Client: The target is a transcriptional regulator from bacteria, and the binder is a nanobody. The surface it covers is mostly helical, with loops along one edge, and it mixes greasy and aromatic side chains with a good deal of negative charge. Here are the sequences, each numbered sequentially along its chain.
Target sequence: MDATHRRFASECFNAAWDLLAKRDRTPEEVDEMIDLAHASRWHWTQTKECTPSNLAVGAWQLSRVYAVAGRQDDALHHGQVSLRLCRDNDLSAFHEGYAYEALARAASDPDRGRYLAIAHDLASRVEDEESREALLADLATV
Starting nanobody: DVQLQASGGGSVQAGGSLRLSCVASQNLDDFFFAGWYRQVPGSQRERVALIFFYSIRYAGSVEGRFTISRDNAKNSIYLQMNNLKPEDSAVYYCRASDNTSYWGQGTQVTVSS

Predicted starting complex, target first:
């Protein structure tokens, strides 16, 4: 039961990511992408050993999904949820950096510029070079 | 303390196959980066296959021949290596990371002509 929820949380996340990676999505694919991201998060909540990191990453994906769907208010909401999870649980600079990446992607100026600056500062604190480079690459697309 | 154990290396003839395994001491879903790297003596360690937020990326030199996979129930990632070439000979390492990197011990792969 628990292992099944954890498996589906991961599989739904991956399926949503596959749709996020597409250049052109049909309206049905946009709906599916949103459904999958929500399903992934829900399956994590049913997993006995769900962590704050699991939930923060899920909220990050939901923010990205809604941003791609052109739903700014929903994208901002989920970015804020991710950030709150990061701060309330003392998650790493890598996690918090991605929360600000999500907020920057969803926001308009001047908030976008402020969130980007914070995300770049957090990136400079990421010890692992490959993790830091991944975050910086994503920030460059905002 | 996070521990990673890589295994499955060995010697094969060119054109052969090997399957590497890496077992983590905790759920791999706790790490955003997990994957396989290799190093030839005198060279820098190079990325072979990577899972990032469940996205999969391969080095160009192995794409189409190598497949990374994951079994979350066993906290394991695997590298299926097909159509092996002498230039694939290296020590292969598994890695998991978030803000910090954890590396497994290497497993030697030797491909002979």
């Amino acid at each position: 039961m628990d292992a099944t929820h954890r498996r589906f949380a991961s599989e739904c996340f991956n399926a949503a990511w596959d749709l996020l990676a597409k250049r052109d999505r049909t309206p049905e694919e946009v709906d599916e992408m949103i459904d999958l991201a929500h399903a992934s998060r829900w399956h994590w909540t049913q997993t006995k050993e769900c962590t704050p990191s699991n939930l923060a990453v899920g909220a990050w994906q939901l923010s990205r999904v809604y941003a791609v769907a052109g739903r700014q208010d929903d994208a901002l909401h989920h970015g804020q949820v991710s950030l709150r999870l990061c701060r309330d649980n003392d998650l790493s600079a890598f996690h918090e950096g991605y929360a600000y990446e999500a907020l920057a992607r969803a926001a308009s100026d001047p908030d976008r510029g402020r969130y980007l600056a914070i995300a770049h500062d957090l990136a400079s604190r990421v010890e692992d070079e490959e993790s830091r480079e991944a975050l910086l690459a994503d920030l460059a697309t905002v | 303390d996070v521990q990673l154990q890589a295994s499955g290396g060995g010697s094969v003839q060119a054109g052969g196959s090997l399957r590497l395994s890496c077992v983590a001491s905790q759920n791999l879903d706790d790490f955003f980066f997990a994957g396989w790297y290799r190093q030839v003596p005198g060279s820098q360690r190079e990325r072979v296959a990577l899972i990032f937020f469940y996205s999969i990326r391969y080095a160009g030199s192995v794409e189409g021949r190598f497949t990374i996979s994951r079994d979350n129930a066993k906290n394991s990632i695997y590298l299926q290596m097909n159509n092996l070439k002498p230039e694939d000979s290296a020590v292969y390492y598994c890695r998991a990371s978030d803000n910090t990197s954890y590396w497994g011990q290497g497993t030697q792969v030797t491909v002979s002509s």
What holds the starting design in place?

Consultant: Every contact and every verdict on binding here is inferred from predicted structures; nothing is measured. In the model, the nanobody's CDR1 sets F32 against target V57, F94 and H95, and F33 against target F94, E130, S131 and A134. From CDR2, F52 meets F94, Y98 and A134, F53 meets F13, V57 and W60, and Y54 rests on S10, F13 and N14. Two binder arginines, R47 in the framework and R95 in CDR3, form salt bridges with target E130, and R95 also reaches D128. The rest of CDR3 adds hydrogen bonds to D128 and S131.

Client: Take F33 in CDR1 first. What does F33L do?

Consultant: The F33L mutant is about as likely to bind, by the model, so the starting design stays the running best. F33 lies against target F94, E130, S131 and A134, while L33 keeps only E130. Leucine is greasy but lacks the aromatic ring, which may be why it reaches less of the surface. The verdict suggests that the interface can absorb that loss.

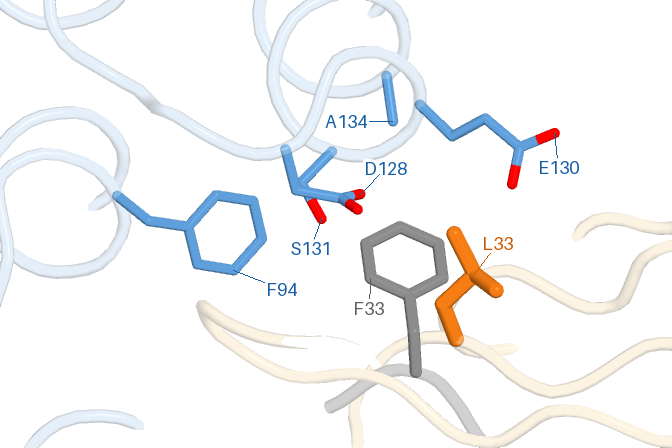
F33L in close-up, with the old side chain in gray, the new one in orange and target residues F94, D128, E130, S131 and A134 in blue. Only one of the repeated predictions is pictured each time, with dashes for its possible hydrogen bonds; some don't hold up in repeat predictions, and the text doesn't count them.

Client: And N99D, in CDR3?

Consultant: This one is level with the running best, by the model, and is not carried forward. N99 rests on target S92 and shares a backbone-to-backbone hydrogen bond with D128. D99 loses that bond and only grazes S92, F94, V126 and D128, and binder F33 lets go of F94. A second negative charge near D128 would be expected to repel, yet the prediction shows no cost.

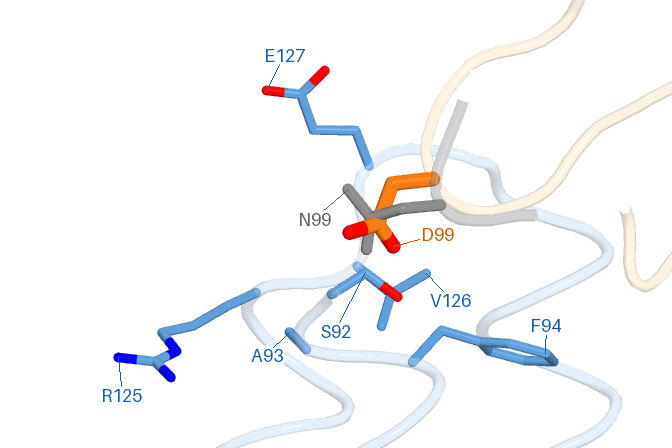
N99D in close-up, near target residues S92, F94 and V126.

Client: What if four changes go in together, F33L/Y54H/D98N/S101D?

Consultant: That mutant is less likely to bind, by the model, and the running best stands. In the starting design, F33 and Y54 cover greasy and polar target residues, from F94 to F13, while D98 bonds to S131 through its backbone and S101 hydrogen-bonds to D128. With the changes, the model settles on no placement it trusts, so the new contacts can't be read. F33L alone leaves the prediction level, so it is probably not the cause by itself. The other three changes can't be told apart here.

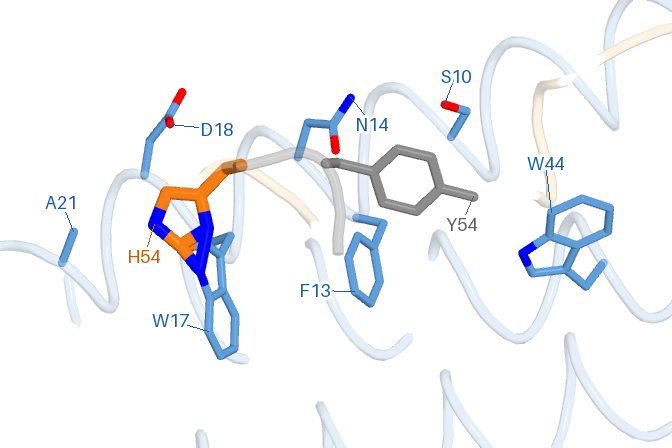
Y54H from the four-change mutant, near target residues S10, F13, N14 and W17.

Client: Another set of four: N27Y/F32S/Y54D/N99Y. How does it fare?

Consultant: It is less likely to bind than the running best, by the model, and is set aside. N27 in CDR1 makes only light contact with target R6. The other three do more: F32 lies against V57, F94 and H95, Y54 against S10, F13 and N14, and N99 against S92, with its backbone bond to D128. No reliable pose comes back for the mutant. Two aromatic side chains give way to small polar or charged ones, which may suit a greasy surface poorly, but this set can't show which change matters.

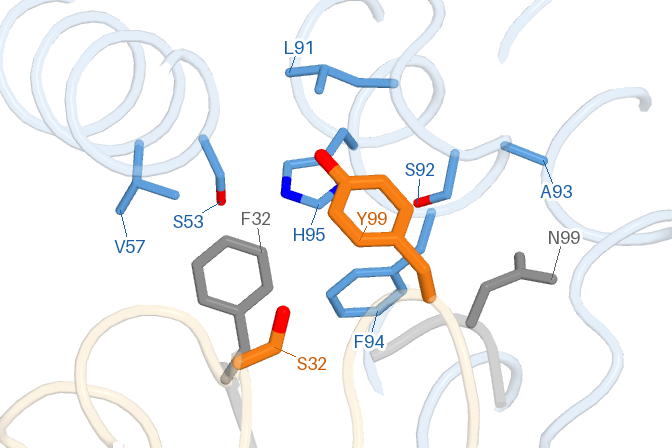
N99Y and F32S, laid onto the earlier design's pose, near target residues S53, V57, S92, F94 and H95.

Client: And L50F/S55V/S97A/S101I, spread over CDR2 and CDR3?

Consultant: Less likely to bind, by the model, so the running best is unchanged. Before the changes, L50 only brushes target E130, S55 has no steady contact, S97 lightly meets D128 and S131, and S101 hydrogen-bonds to D128. The model gives no dependable placement afterwards. The S101 bond is the clearest contact at stake, but the four changes arrive together and the contacts don't single out a cause.

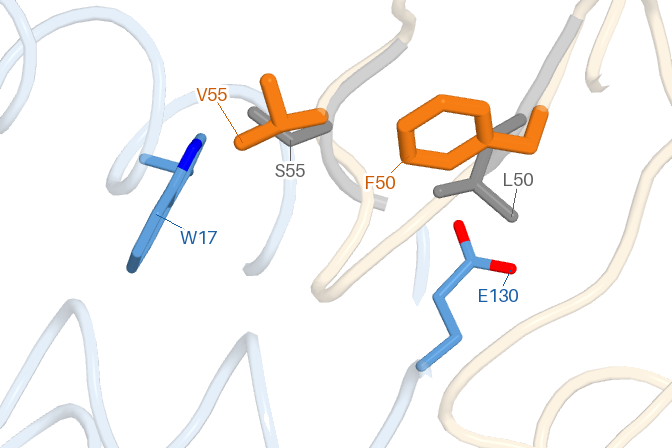
S55V and L50F, laid onto the earlier design's pose, near target residues W17 and E130.

Client: Try position 50 by itself, then. What does L50H do?

Consultant: The L50H mutant and the running best are equally likely to bind, by the model, and the running best stays. This CDR2 residue touches target E130 only lightly as leucine, and just as lightly as histidine. With so little contact either way, a level result is what one would expect, even though the side chain turns from greasy to polar.

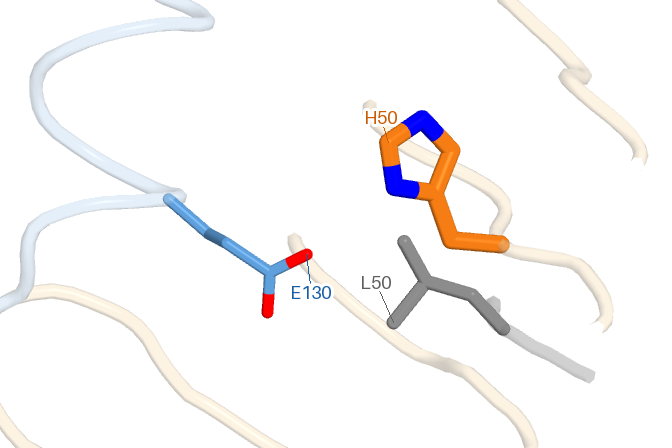
L50H in close-up, near target residue E130.

Client: Back to CDR1. Does D29Y change anything?

Consultant: No shift, by the model: the mutant is about as likely to bind, and it isn't adopted. D29 lightly meets target R6, S10, W44 and N54. Y29 settles more firmly against R6 and W44. The aromatic ring suits W44, but the change also removes a negative charge near R6, and the two effects may offset each other.

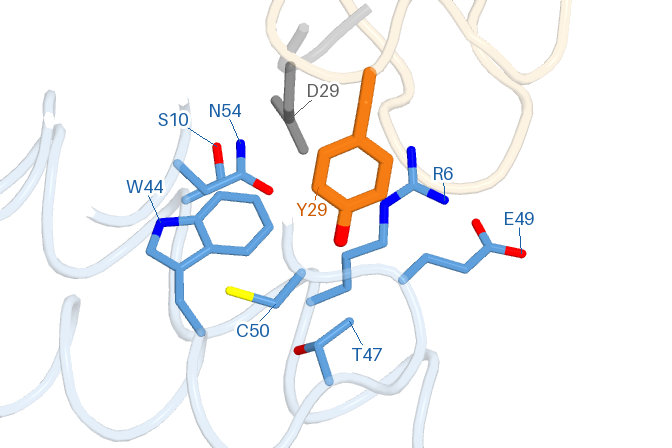
D29Y in close-up, near target residues R6, S10, W44 and N54.

Client: What about F32K, also in CDR1?

Consultant: This mutant is less likely to bind, by the model, and the running best holds. F32 sits against target V57, F94 and H95, a largely greasy and aromatic spot. For K32 the model finds no pose it can stand behind. A long, positively charged side chain is probably a poor match for that spot, and here a single change is enough to lower the prediction.

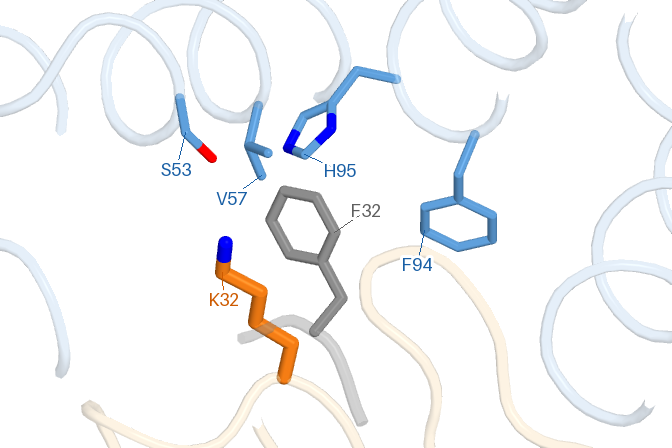
F32K in close-up, near target residues S53, V57, F94 and H95.

Client: In CDR3, how does S97I do?

Consultant: It comes out even with the running best, by the model, so nothing is carried forward. S97 lightly meets target D128 and S131, whereas I97 rests properly on D128. At the same time, the neighbouring D98 loses its backbone hydrogen bond to S131. One contact gained and one lost may cancel out.

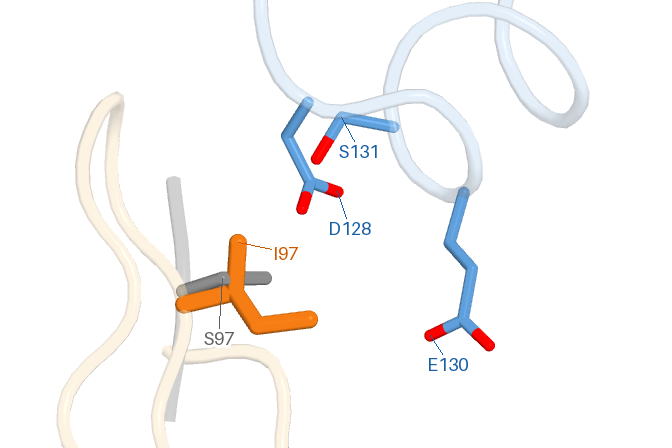
S97I in close-up, near target residues D128, E130 and S131.

Client: Y54D has appeared only in company. What does it do alone?

Consultant: Alone, it makes the nanobody less likely to bind, by the model, and the running best stays as it is. Y54, in CDR2, rests on target S10, F13 and N14, and D54 gets no trustworthy placement. Aspartate gives up the aromatic ring and brings a negative charge beside a phenylalanine, which plausibly explains the drop. So Y54D could account for the earlier four-change result, though that doesn't clear its companions.

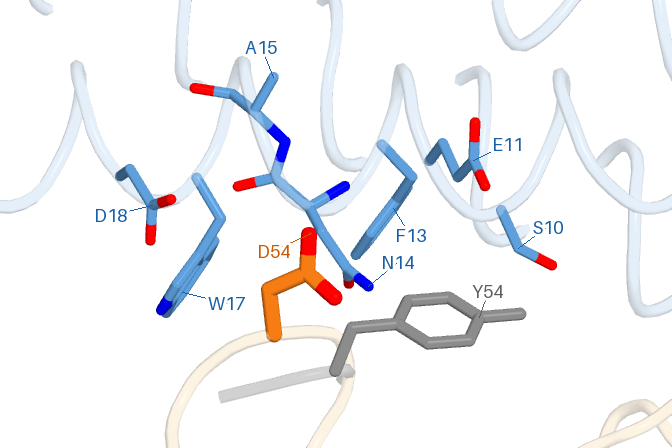
Y54D, laid onto the earlier design's pose, near target residues S10, F13, N14 and W17.

Client: And a polar side chain at 33, as in F33N?

Consultant: The F33N mutant is about as likely to bind as the running best, by the model, and isn't kept. The contacts of F33 with target F94, E130, S131 and A134 give way to a hydrogen bond from N33 to S131. Binder R95 also loses its salt bridge with E130. The polar bond may make up for some of the lost greasy contact, and position 33 again looks tolerant.

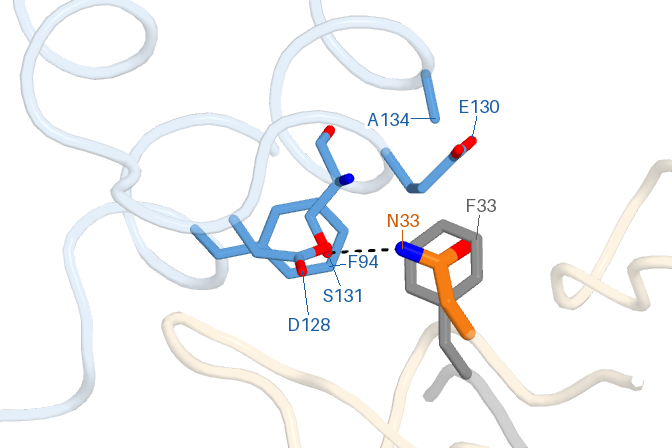
F33N in close-up, near target residues F94, E130, S131 and A134.

Client: R95 carries a salt bridge. What happens with R95H?

Consultant: Nothing that moves the prediction: the mutant is about as likely to bind, by the model, and the running best remains. R95 pairs with target D128 and E130, while the binder's new H95 only rests on E130. Elsewhere, binder R47 gains a salt bridge with E133, R57 gains one with D138, and S97 hydrogen-bonds to S131. D98 loses its backbone bond to S131, and N99 leaves S92. The other arginines may be making up for the lost charge pairing.

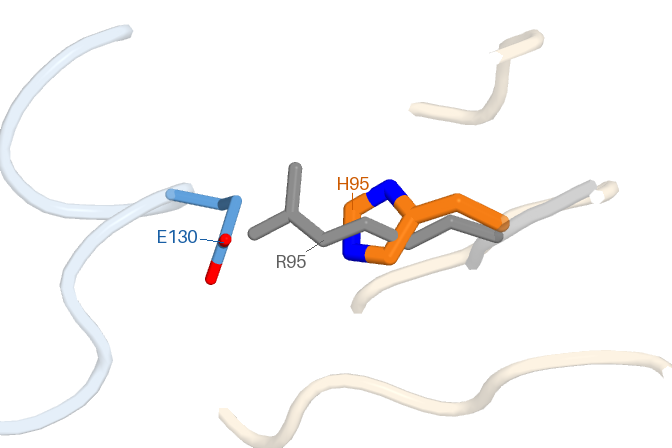
R95H, with the old binder laid onto the new pose, near target residue E130.

Client: Next, D98L in CDR3?

Consultant: Also level, by the model, so the starting design is still the running best. D98 bonds to target S131 through its backbone, and L98 keeps that bond, presumably because it doesn't depend on the side chain. L98 also rests on target H95, which F32 no longer touches, and D30 picks up a hydrogen bond to T51.

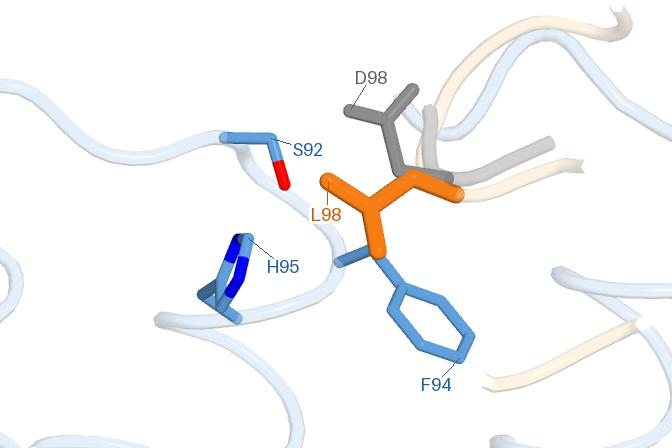
D98L in close-up, near target residues S92, F94 and H95.

Client: Now a set across CDR1 and CDR2: D30N/F32Y/F52V/F53L?

Consultant: This mutant is more likely to bind, by the model, and becomes the running best. N30 hydrogen-bonds to target T51, which D30 only grazes. Y32 keeps F94, gains S131 and a hydrogen bond to S92, and gives up V57 and H95. V52 keeps only A134, and L53 only V57. The whole pose shifts: Y54 now meets V57 and F94, R47 gains a salt bridge with E133, and F33 retains just E130. Smaller greasy side chains in CDR2 may let the nanobody resettle, but credit can't be divided among the four.

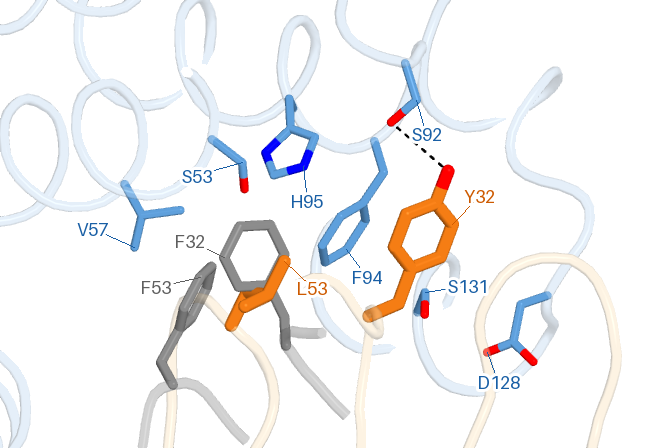
F32Y and F53L in close-up, near target residues V57, S92, F94, H95 and S131.

Client: On that new background, what does S101Y do?

Consultant: It leaves the nanobody less likely to bind, by the model, so the four-change mutant stays the running best. In this pose, S101 in CDR3 has no steady contact with the target, and for Y101 the model can't commit to a placement. Tyrosine is far bulkier than serine and may crowd the loop, though the contacts neither show nor exclude that.

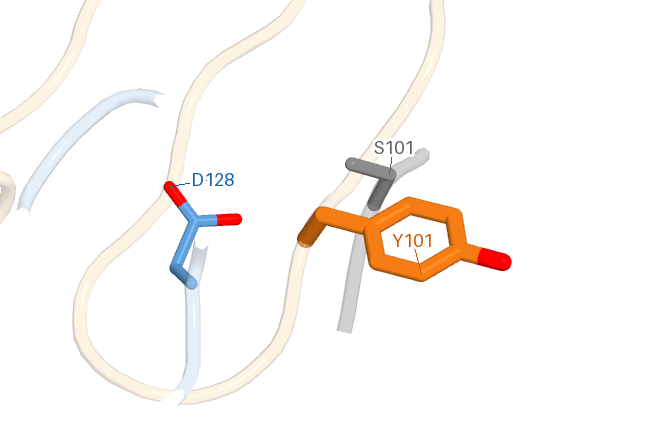
S101Y in close-up, near target residue D128.

Client: And Y54H, made singly this time?

Consultant: The Y54H mutant is more likely to bind, by the model, and takes over as the running best. Y54 here touches target V57, W60, F94 and Y98 and hydrogen-bonds to H95. H54 trades all of that for W17. Around it, L53 gains W60, D29 gains a backbone hydrogen bond to N54, and R47 gains a salt bridge with E129, while Y32 loses its bond to S92. Histidine is smaller than tyrosine but still aromatic, so it can sit against a tryptophan without the full negative charge that aspartate brings.

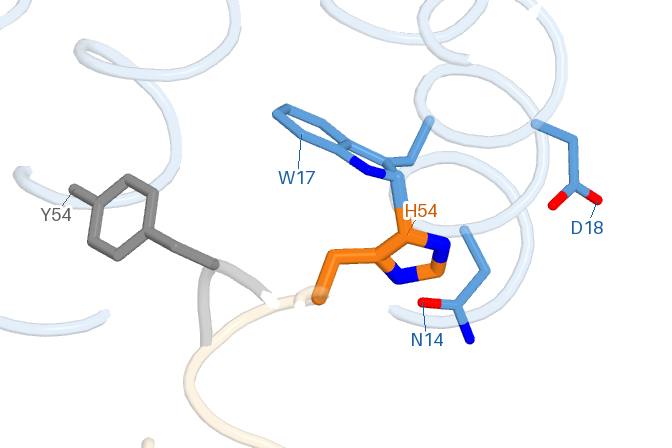
Y54H, with the old binder laid onto the new pose, near target residues N14, W17 and D18.

Client: F33L was level on the starting design. Does it behave the same here?

Consultant: No, on this background it makes the nanobody more likely to bind, by the model, and it becomes the running best. The contacts don't explain why. F33 rests only on target E130, and L33 makes just light contact with D128, E130 and S131. Two salt bridges even disappear, R47 with E129 and R95 with E130. What can be said is that the same change can score differently once its surroundings have moved.

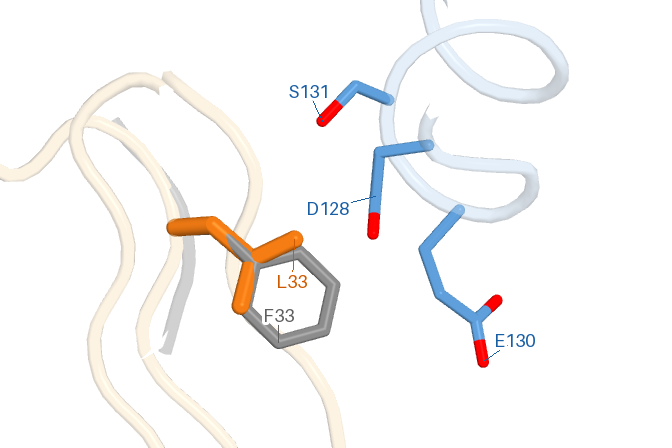
F33L in close-up on the later background, near target residues D128, E130 and S131.

Client: And N99I on top of that?

Consultant: About as likely to bind, by the model, so the running best is not replaced. N99 now only grazes target S92, and I99 does the same. Y32 gains a hydrogen bond to S53 and contact with V57, and L33 rests more firmly on E130, but the prediction doesn't move. Position 99 seems to contribute little in this pose.

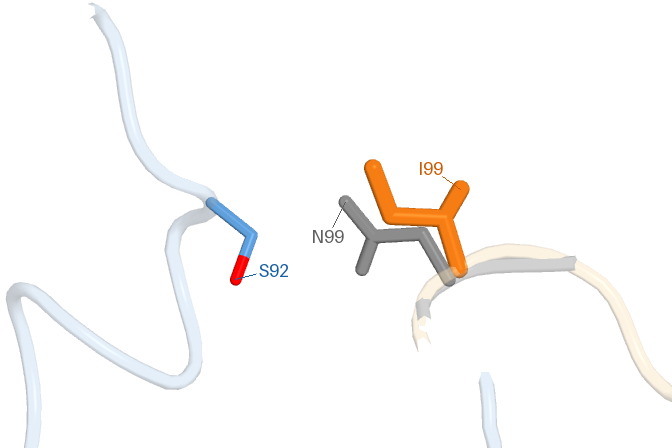
N99I in close-up, near target residue S92.

Client: Which design stands at the end, and how does it compare with the start?

Consultant: The best is the one carrying D30N/F32Y/F33L/F52V/F53L/Y54H. It is far more likely to bind than the starting design, by the model, although its predicted interface is only moderately confident.
Final nanobody: DVQLQASGGGSVQAGGSLRLSCVASQNLDNFYLAGWYRQVPGSQRERVALIVLHSIRYAGSVEGRFTISRDNAKNSIYLQMNNLKPEDSAVYYCRASDNTSYWGQGTQVTVSS

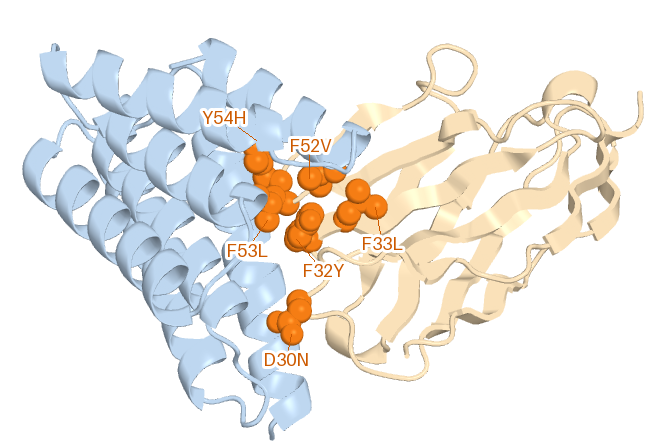
The whole final complex, with the target in pale blue, the binder in pale orange and the side chains that differ from the start as orange spheres.

Client: So what does this target want from a binder?

Consultant: The predictions favor greasy and aromatic side chains at the centre. In the final model, L53 lies against target V57, W60, F94 and Y98, V52 against F94 and A134, and Y32 against F94 and H95. Position 32 appears to want an aromatic: lysine lowers the prediction by itself, and serine appears only in a set that fares worse. The gains from Y32, V52 and L53 arrive together with N30, so their shares are unknown. At 54, histidine is favored over tyrosine on the later background, where it meets W17 and W60 and hydrogen-bonds to D138. Aspartate there is best avoided.

Around that centre, the predictions favor positive charge facing the target's acids. R47 pairs with E130 and E133, R57 with E133, and R95 with D128. R95H is level on the starting design, though, so R95 isn't shown to be essential, and R47 and R57 are never varied. At the other edge, N30 hydrogen-bonds to T51 and D29 pairs with R6, yet D29Y is level too.

Some positions look forgiving. Position 33 accepts leucine or asparagine, with leucine favored only on the later background, and single changes at 50, 97, 98 and 99 leave the prediction level. Position 101 is the one to leave alone: S101Y lowers the prediction by itself, and the sets containing S101D or S101I also fare worse, though there the blame is shared.